The target was Ala-tRNA(Pro) hydrolase from Rhodospirillales.

Target sequence: MNAPAQITPDALLALLKSRGYRCSTVTHPPLHTVAQSRARRGEIAGGHCKNLFLKDKKGALWLVVTLEDRPVNLKGLKGRIDSAHLSFAKPDLLLDALGVAPGSVTPLALINDSTHRVRLVLDKEMLERHDRLNFHPLTNTRTTTIDTSDLLDFFHLTGHRPRIVSLAFETGEKDGASPAGGLAADG

Starting minibinder: MKIRELKEENREEFKKEFGVTDEKLFEKAVDFIVETFDEDDIKSKEDFLGLLEQAKDHIANFVRRNR

Nothing was tested at the bench, so every structure and every change in binding here is a model's prediction.

Round 1 made Q54→D and R65→K in the binder. Q54 had hydrogen-bonded to the backbone of target A89 and rested against L94 and P102, while R65 lay on target P71. Relative to the starting design, the pair was predicted to bind far worse and was dropped. The binder shifted: D54 met target G103 and V105 instead, K65 had no steady partner, and binder D41 lost its salt bridge to target K55. A short, charged side chain probably suited the largely nonpolar site around position 54 poorly.

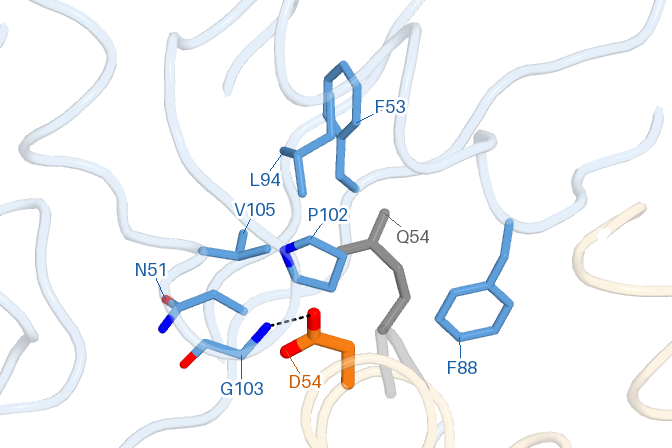
Q54→D near target F53, L94, P102, G103 and V105, with the old side chain gray, the new one orange and target residues blue. These views use one predicted model apiece and draw its polar contacts as dashes; only those that persist from model to model count as bonds in the text.

Round 2 combined E17→R, F18→W, D38→E and D40→N. E17 had touched target T33, F18 had touched V34, and D38 had paired with K57; D40 had no steady partner. The variant was expected to bind the target far worse and was discarded. It could not be placed reliably on the target, leaving no contacts to explain the result.

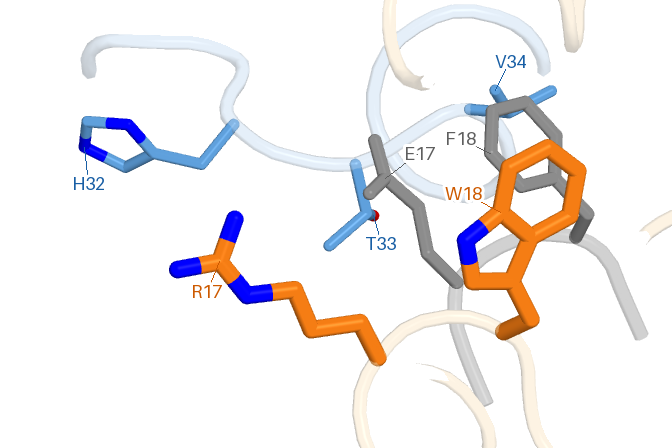
E17→R and F18→W, overlaid on the earlier pose, beside target H32, T33 and V34.

Round 3 tried T36→R and H58→Y. T36 had formed a backbone-to-backbone hydrogen bond with target F88, and H58 had sat among target L52, V72 and F88. With these mutations, the modelled complex was weaker, and neither was kept. Both larger side chains reached target L74, and Y58 hydrogen-bonded to the V72 backbone, but binder F18 left target V34. The extra bulk may have unsettled the fit.

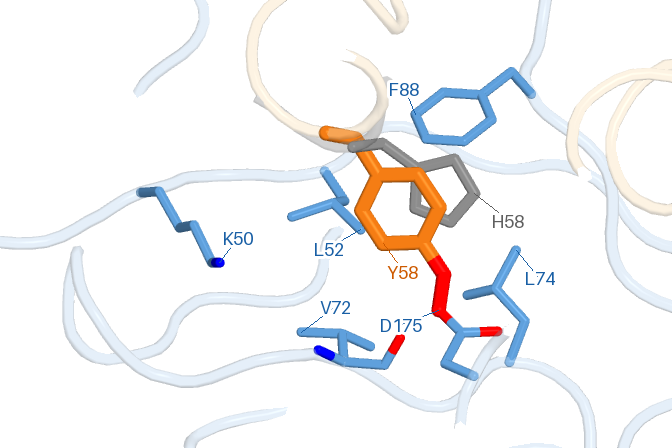
H58→Y among target L52, V72, L74 and F88.

Round 4 made T36→S and D41→E. T36 had lain against target F88, while D41 had paired with target K55 and made a backbone hydrogen bond to K90. With both installed, the design was predicted to be a superior binder and became the best design so far. The new residues kept those contacts, while binder K56 gained target V34 and binder D57 paired with target R41. A small adjustment in seating may have helped, though neither mutation was isolated.

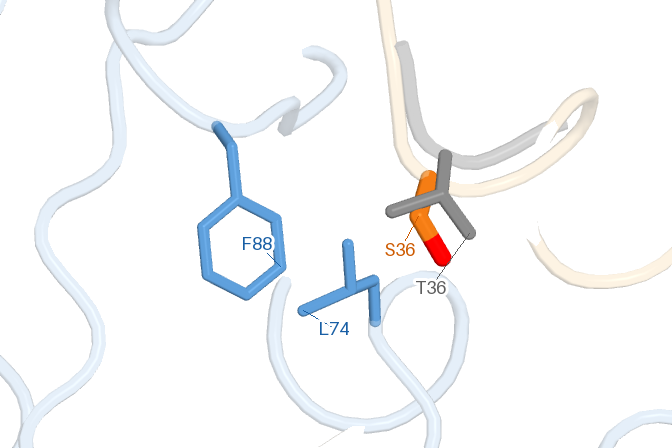
T36→S beside target L74 and F88.

Round 5 introduced Q54→M and N61→S. Q54 had bonded to the backbone of target A89, and N61 by now to those of target E68 and D69. The variant was computed to bind more strongly, and both mutations were carried forward. M54 gave up the hydrogen bond but nestled among target F53, K90, P91, L94 and P102, while S61 bonded to target K50 and touched D69. Flexible, nonpolar methionine plausibly suited its pocket, but the gain belonged to the pair.

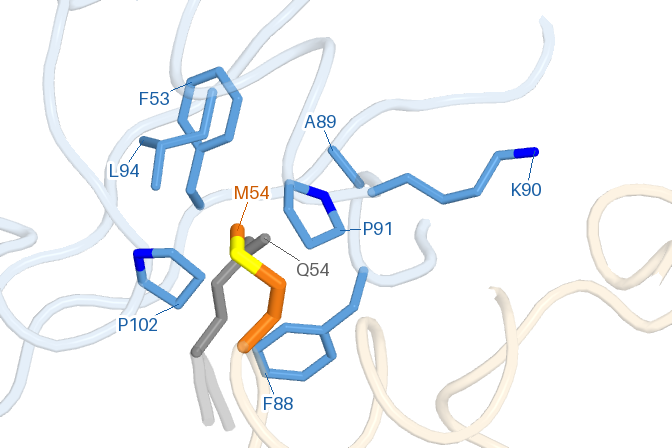
Q54→M among target F53, A89, K90, P91, L94 and P102.

Round 6 tried D47→H and R65→F. D47 had formed a salt bridge with target K90, and R65 had bonded to the target D69 backbone and covered P71. Relative to the best design so far, predicted binding was far worse, and the pair was dropped. No dependable pose emerged. Removing the acid beside K90 was one possible cause.

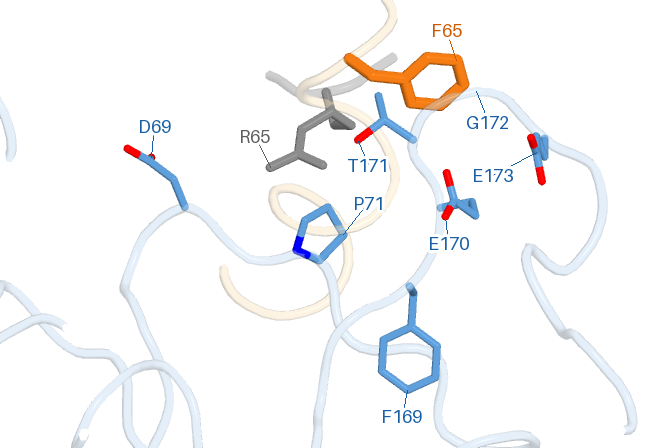
R65→F, overlaid on the earlier pose, near target D69 and P71.

Round 7 combined E17→M, M54→I, A55→G and R64→M. E17 had only grazed target H32 and V34, M54 had filled its pocket, A55 had touched target F88, and R64 had paired with target D69 while lying near R38. The variant was expected to bind the target worse and was set aside. M17 gained a backbone hydrogen bond to target V34, but I54 exchanged target F53 for F88, G55 hardly reached F88, and M64 lost the salt bridge. These losses, or glycine's tendency to loosen helices, could have contributed.

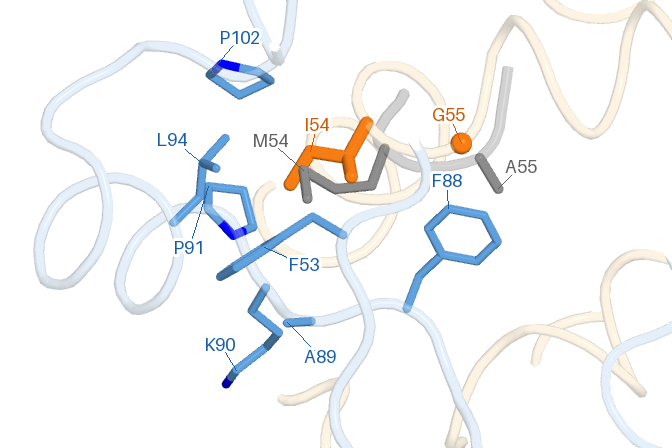
M54→I and A55→G near target F53, F88, P91 and L94.

Round 8 made F32→A, S36→F, F37→I and R65→K. F32 had brushed target V72, S36 and F37 had flanked target F88, and R65 had met target D69 and P71. With these changes, the modelled complex was much weaker, and none was kept. F36 reached target L74, but A32 and I37 had no steady partners, and K65 lost the D69 hydrogen bond. Removing two phenylalanines may have disturbed the binder's own core as well as the interface.

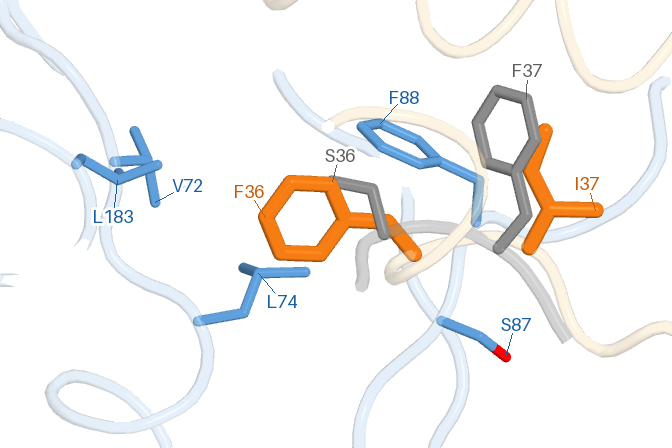
S36→F and F37→I near target L74, S87 and F88.

Round 9 tried M54→N and A60→R. M54 had spanned the pocket from target F53 to P102, and A60 had touched target V34. With the pair installed, the design was predicted to be an inferior binder and was dropped. N54 bonded to the target A89 backbone but kept only P102 of the earlier neighbors. R60 merely skimmed target H32, and binder F18 lost target V34. Asparagine was probably too short for its site, and arginine perhaps too large.

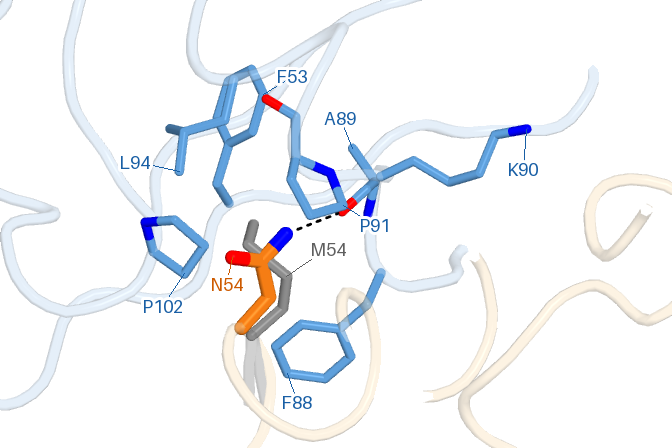
M54→N among target F53, A89, L94 and P102.

Round 10 made A55→T and R64→K. A55 had sat against target F88, and R64 had touched target R38 and paired with D69. The variant was computed to bind less strongly and was not kept. T55 still touched F88, and K64 kept the salt bridge but left R38. The contacts explained little, although branched threonine generally suits a helix less well than alanine.

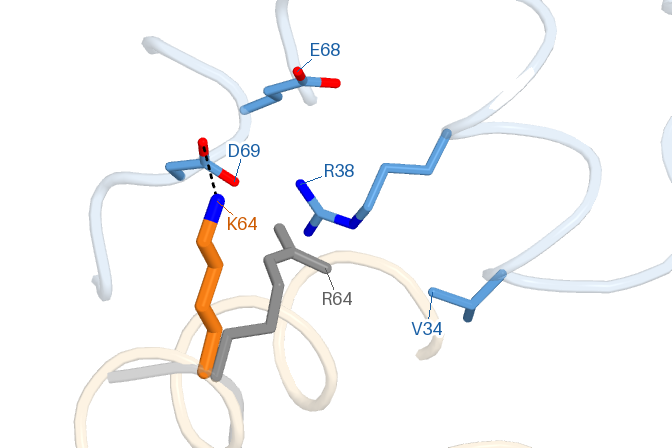
R64→K near target R38, E68 and D69.

Round 11 combined E13→F, I33→V, E41→D and S61→V. E13 and I33 had no steady target partners, E41 had paired with target K55 and K90, and S61 had bonded to target K50. Relative to the best design so far, predicted binding was better, and all four were carried forward. F13 and V33 stayed clear of the target, while D41 kept the K55 salt bridge and the backbone bond to K90. V61 gave up its predecessor's hydrogen bond and lay against target D69 and P71. Nonpolar contact with that proline may have helped, but no mutation could be credited alone.

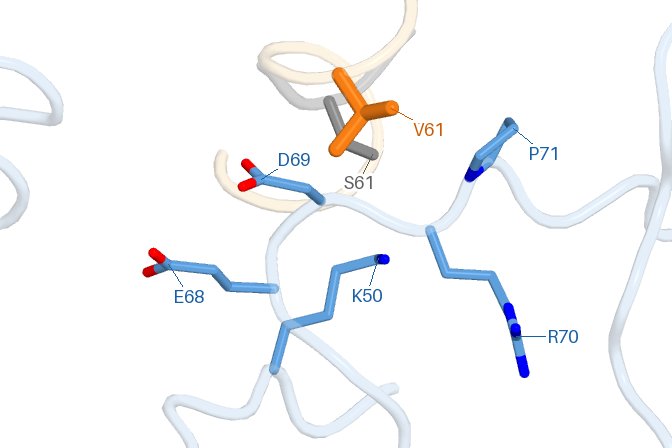
S61→V near target K50, D69 and P71.

Round 12 tried E17→P, S36→P, L51→I and R65→E. E17 had skimmed target H32 to V34, S36 had held the backbone bond to target F88, L51 had covered target F88 to K90, and R65 had touched target P71. The variant was expected to bind the target far worse and was discarded. P17 made a backbone bond to V34 and E65 stayed on P71, but I51 lost A89, and P36 moved to target H85 and S87. Proline lacks an amide hydrogen, which probably explained the loss of the F88 bond.

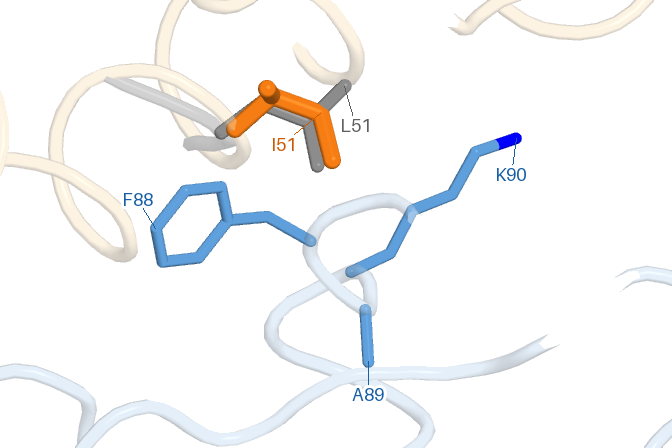
L51→I beside target F88, A89 and K90.

Round 13 made D41→E, M54→E, A55→V and D57→S. D41 had paired with target K55, M54 had occupied its pocket, A55 had touched target F88, and D57 had touched target K50. With these mutations, the modelled complex was much weaker, and none was kept. E41 and V55 held their partners, but E54 retained only target P102 and S57 scarcely reached K50. As in round 1, an acid at position 54 seemed a likely liability.

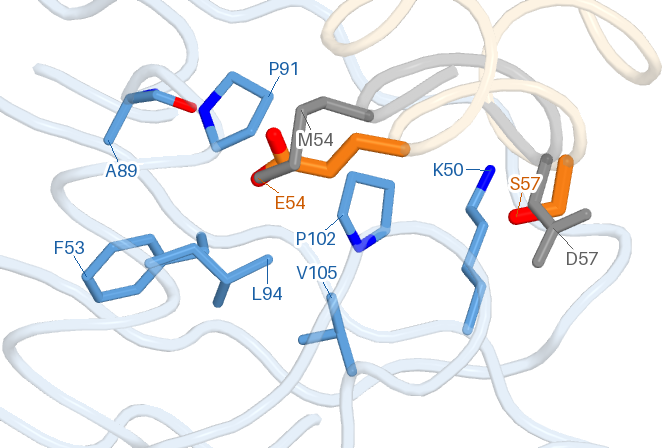
M54→E and D57→S near target K50, F53, L94 and P102.

Round 14 combined F18→L, F37→Y, A60→Q and R65→K. F18 and A60 had both touched target V34, F37 had touched target F88, and R65 had touched target P71. With these installed, the design was predicted to be a far inferior binder and was dropped. Y37, Q60 and K65 kept their partners, but L18 only grazed V34, binder K56 lost it, and binder R64 left target R38. A looser fit around V34 may have contributed, though the contacts changed little for so large a fall.

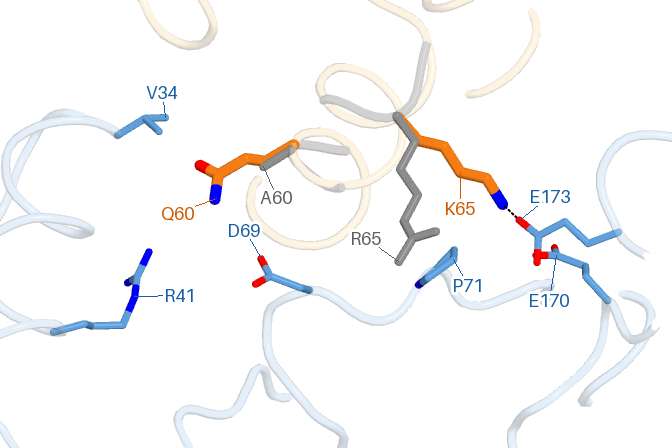
R65→K and A60→Q near target V34, D69 and P71.

Round 15 tried L51→F and M54→Y. L51 had covered target F88 to K90, beside the pocket holding M54. The variant was computed to bind far less strongly and was set aside. F51 moved from F88 toward target P91, and Y54 bonded to the target F53 backbone and reached V105. Binder D41 lost its backbone bond to target K90, and binder D47 lost its salt bridge there. The two rings probably crowded this region.

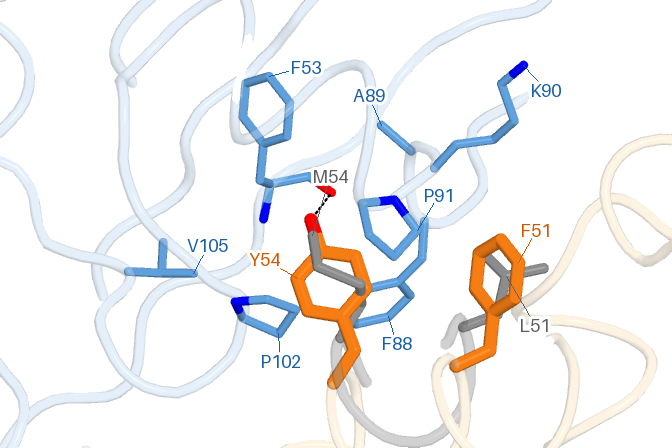
M54→Y and L51→F among target F53, F88, K90, P91 and V105.

Round 16 made D38→N and R65→Y. D38 had paired with target K57, and R65 had rested on target P71. Relative to the best design so far, predicted binding was about the same, and neither was adopted. N38 lost the salt bridge, while Y65 still covered P71. That bridge therefore looked dispensable, and the tolerance of a ring at 65 hinted that D47→H had mattered more in round 6.

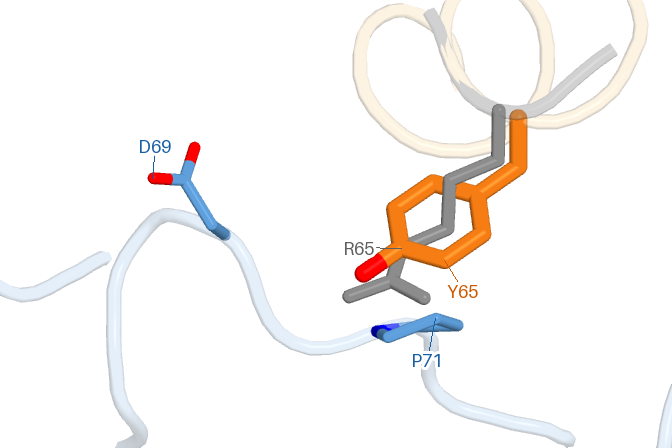
R65→Y beside target D69 and P71.

Round 17 tried V33→I and M54→Q. V33 had no steady target partner, and M54 had touched target F53, A89 to P91, L94 and P102. The variant was expected to bind the target about equally and was not adopted. I33 stayed off the interface, while Q54 bonded to the A89 backbone and touched P91, L94 and P102. The hydrogen bond may have offset the lost nonpolar contact, so methionine alone probably did not explain round 5.

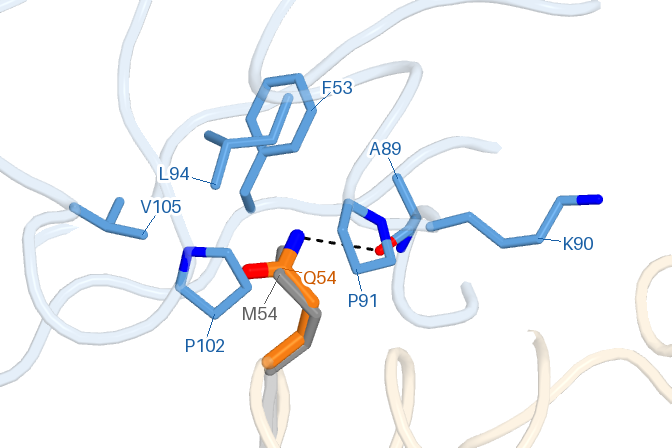
M54→Q among target F53, A89, P91, L94 and P102.

The best design overall came from round 11. It carried E13→F, I33→V, T36→S, Q54→M and N61→V, had a confidently modelled interface, and was predicted to bind far better than the start.

Final minibinder: MKIRELKEENREFFKKEFGVTDEKLFEKAVDFVVESFDEDDIKSKEDFLGLLEMAKDHIAVFVRRNR

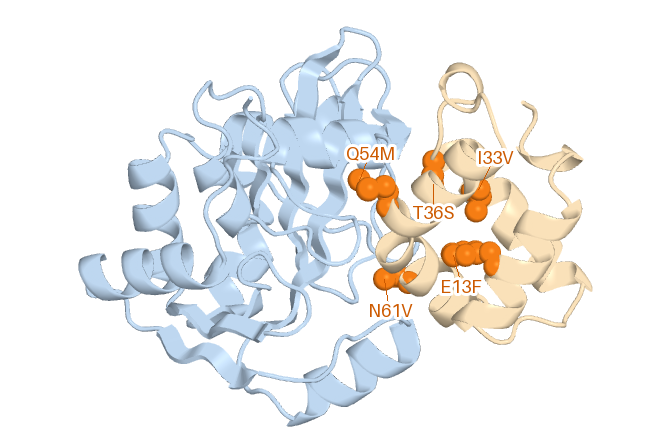
The whole final complex, with the target pale blue, the binder pale orange and side chains differing from the start as orange spheres.

The predictions favored a binder that surrounded target F88, using a small residue at 36 with its backbone hydrogen bond intact, along with F37, L51, A55 and H58. For the pocket by target P91, L94 and P102, they favored a long, flexible, uncharged side chain at binder position 54, either methionine or glutamine. They also favored acids at binder 41 and 47 facing target K55 and K90, binder F18 and A60 against target V34, and binder V61 with arginine or tyrosine at 65 over target P71. Designs with acids at 54, bulk or proline at 36, rings at both 51 and 54, replacements for A55, or lysine at 65 were all predicted to bind worse. Because mutations always came in groups, these preferences remained inferences.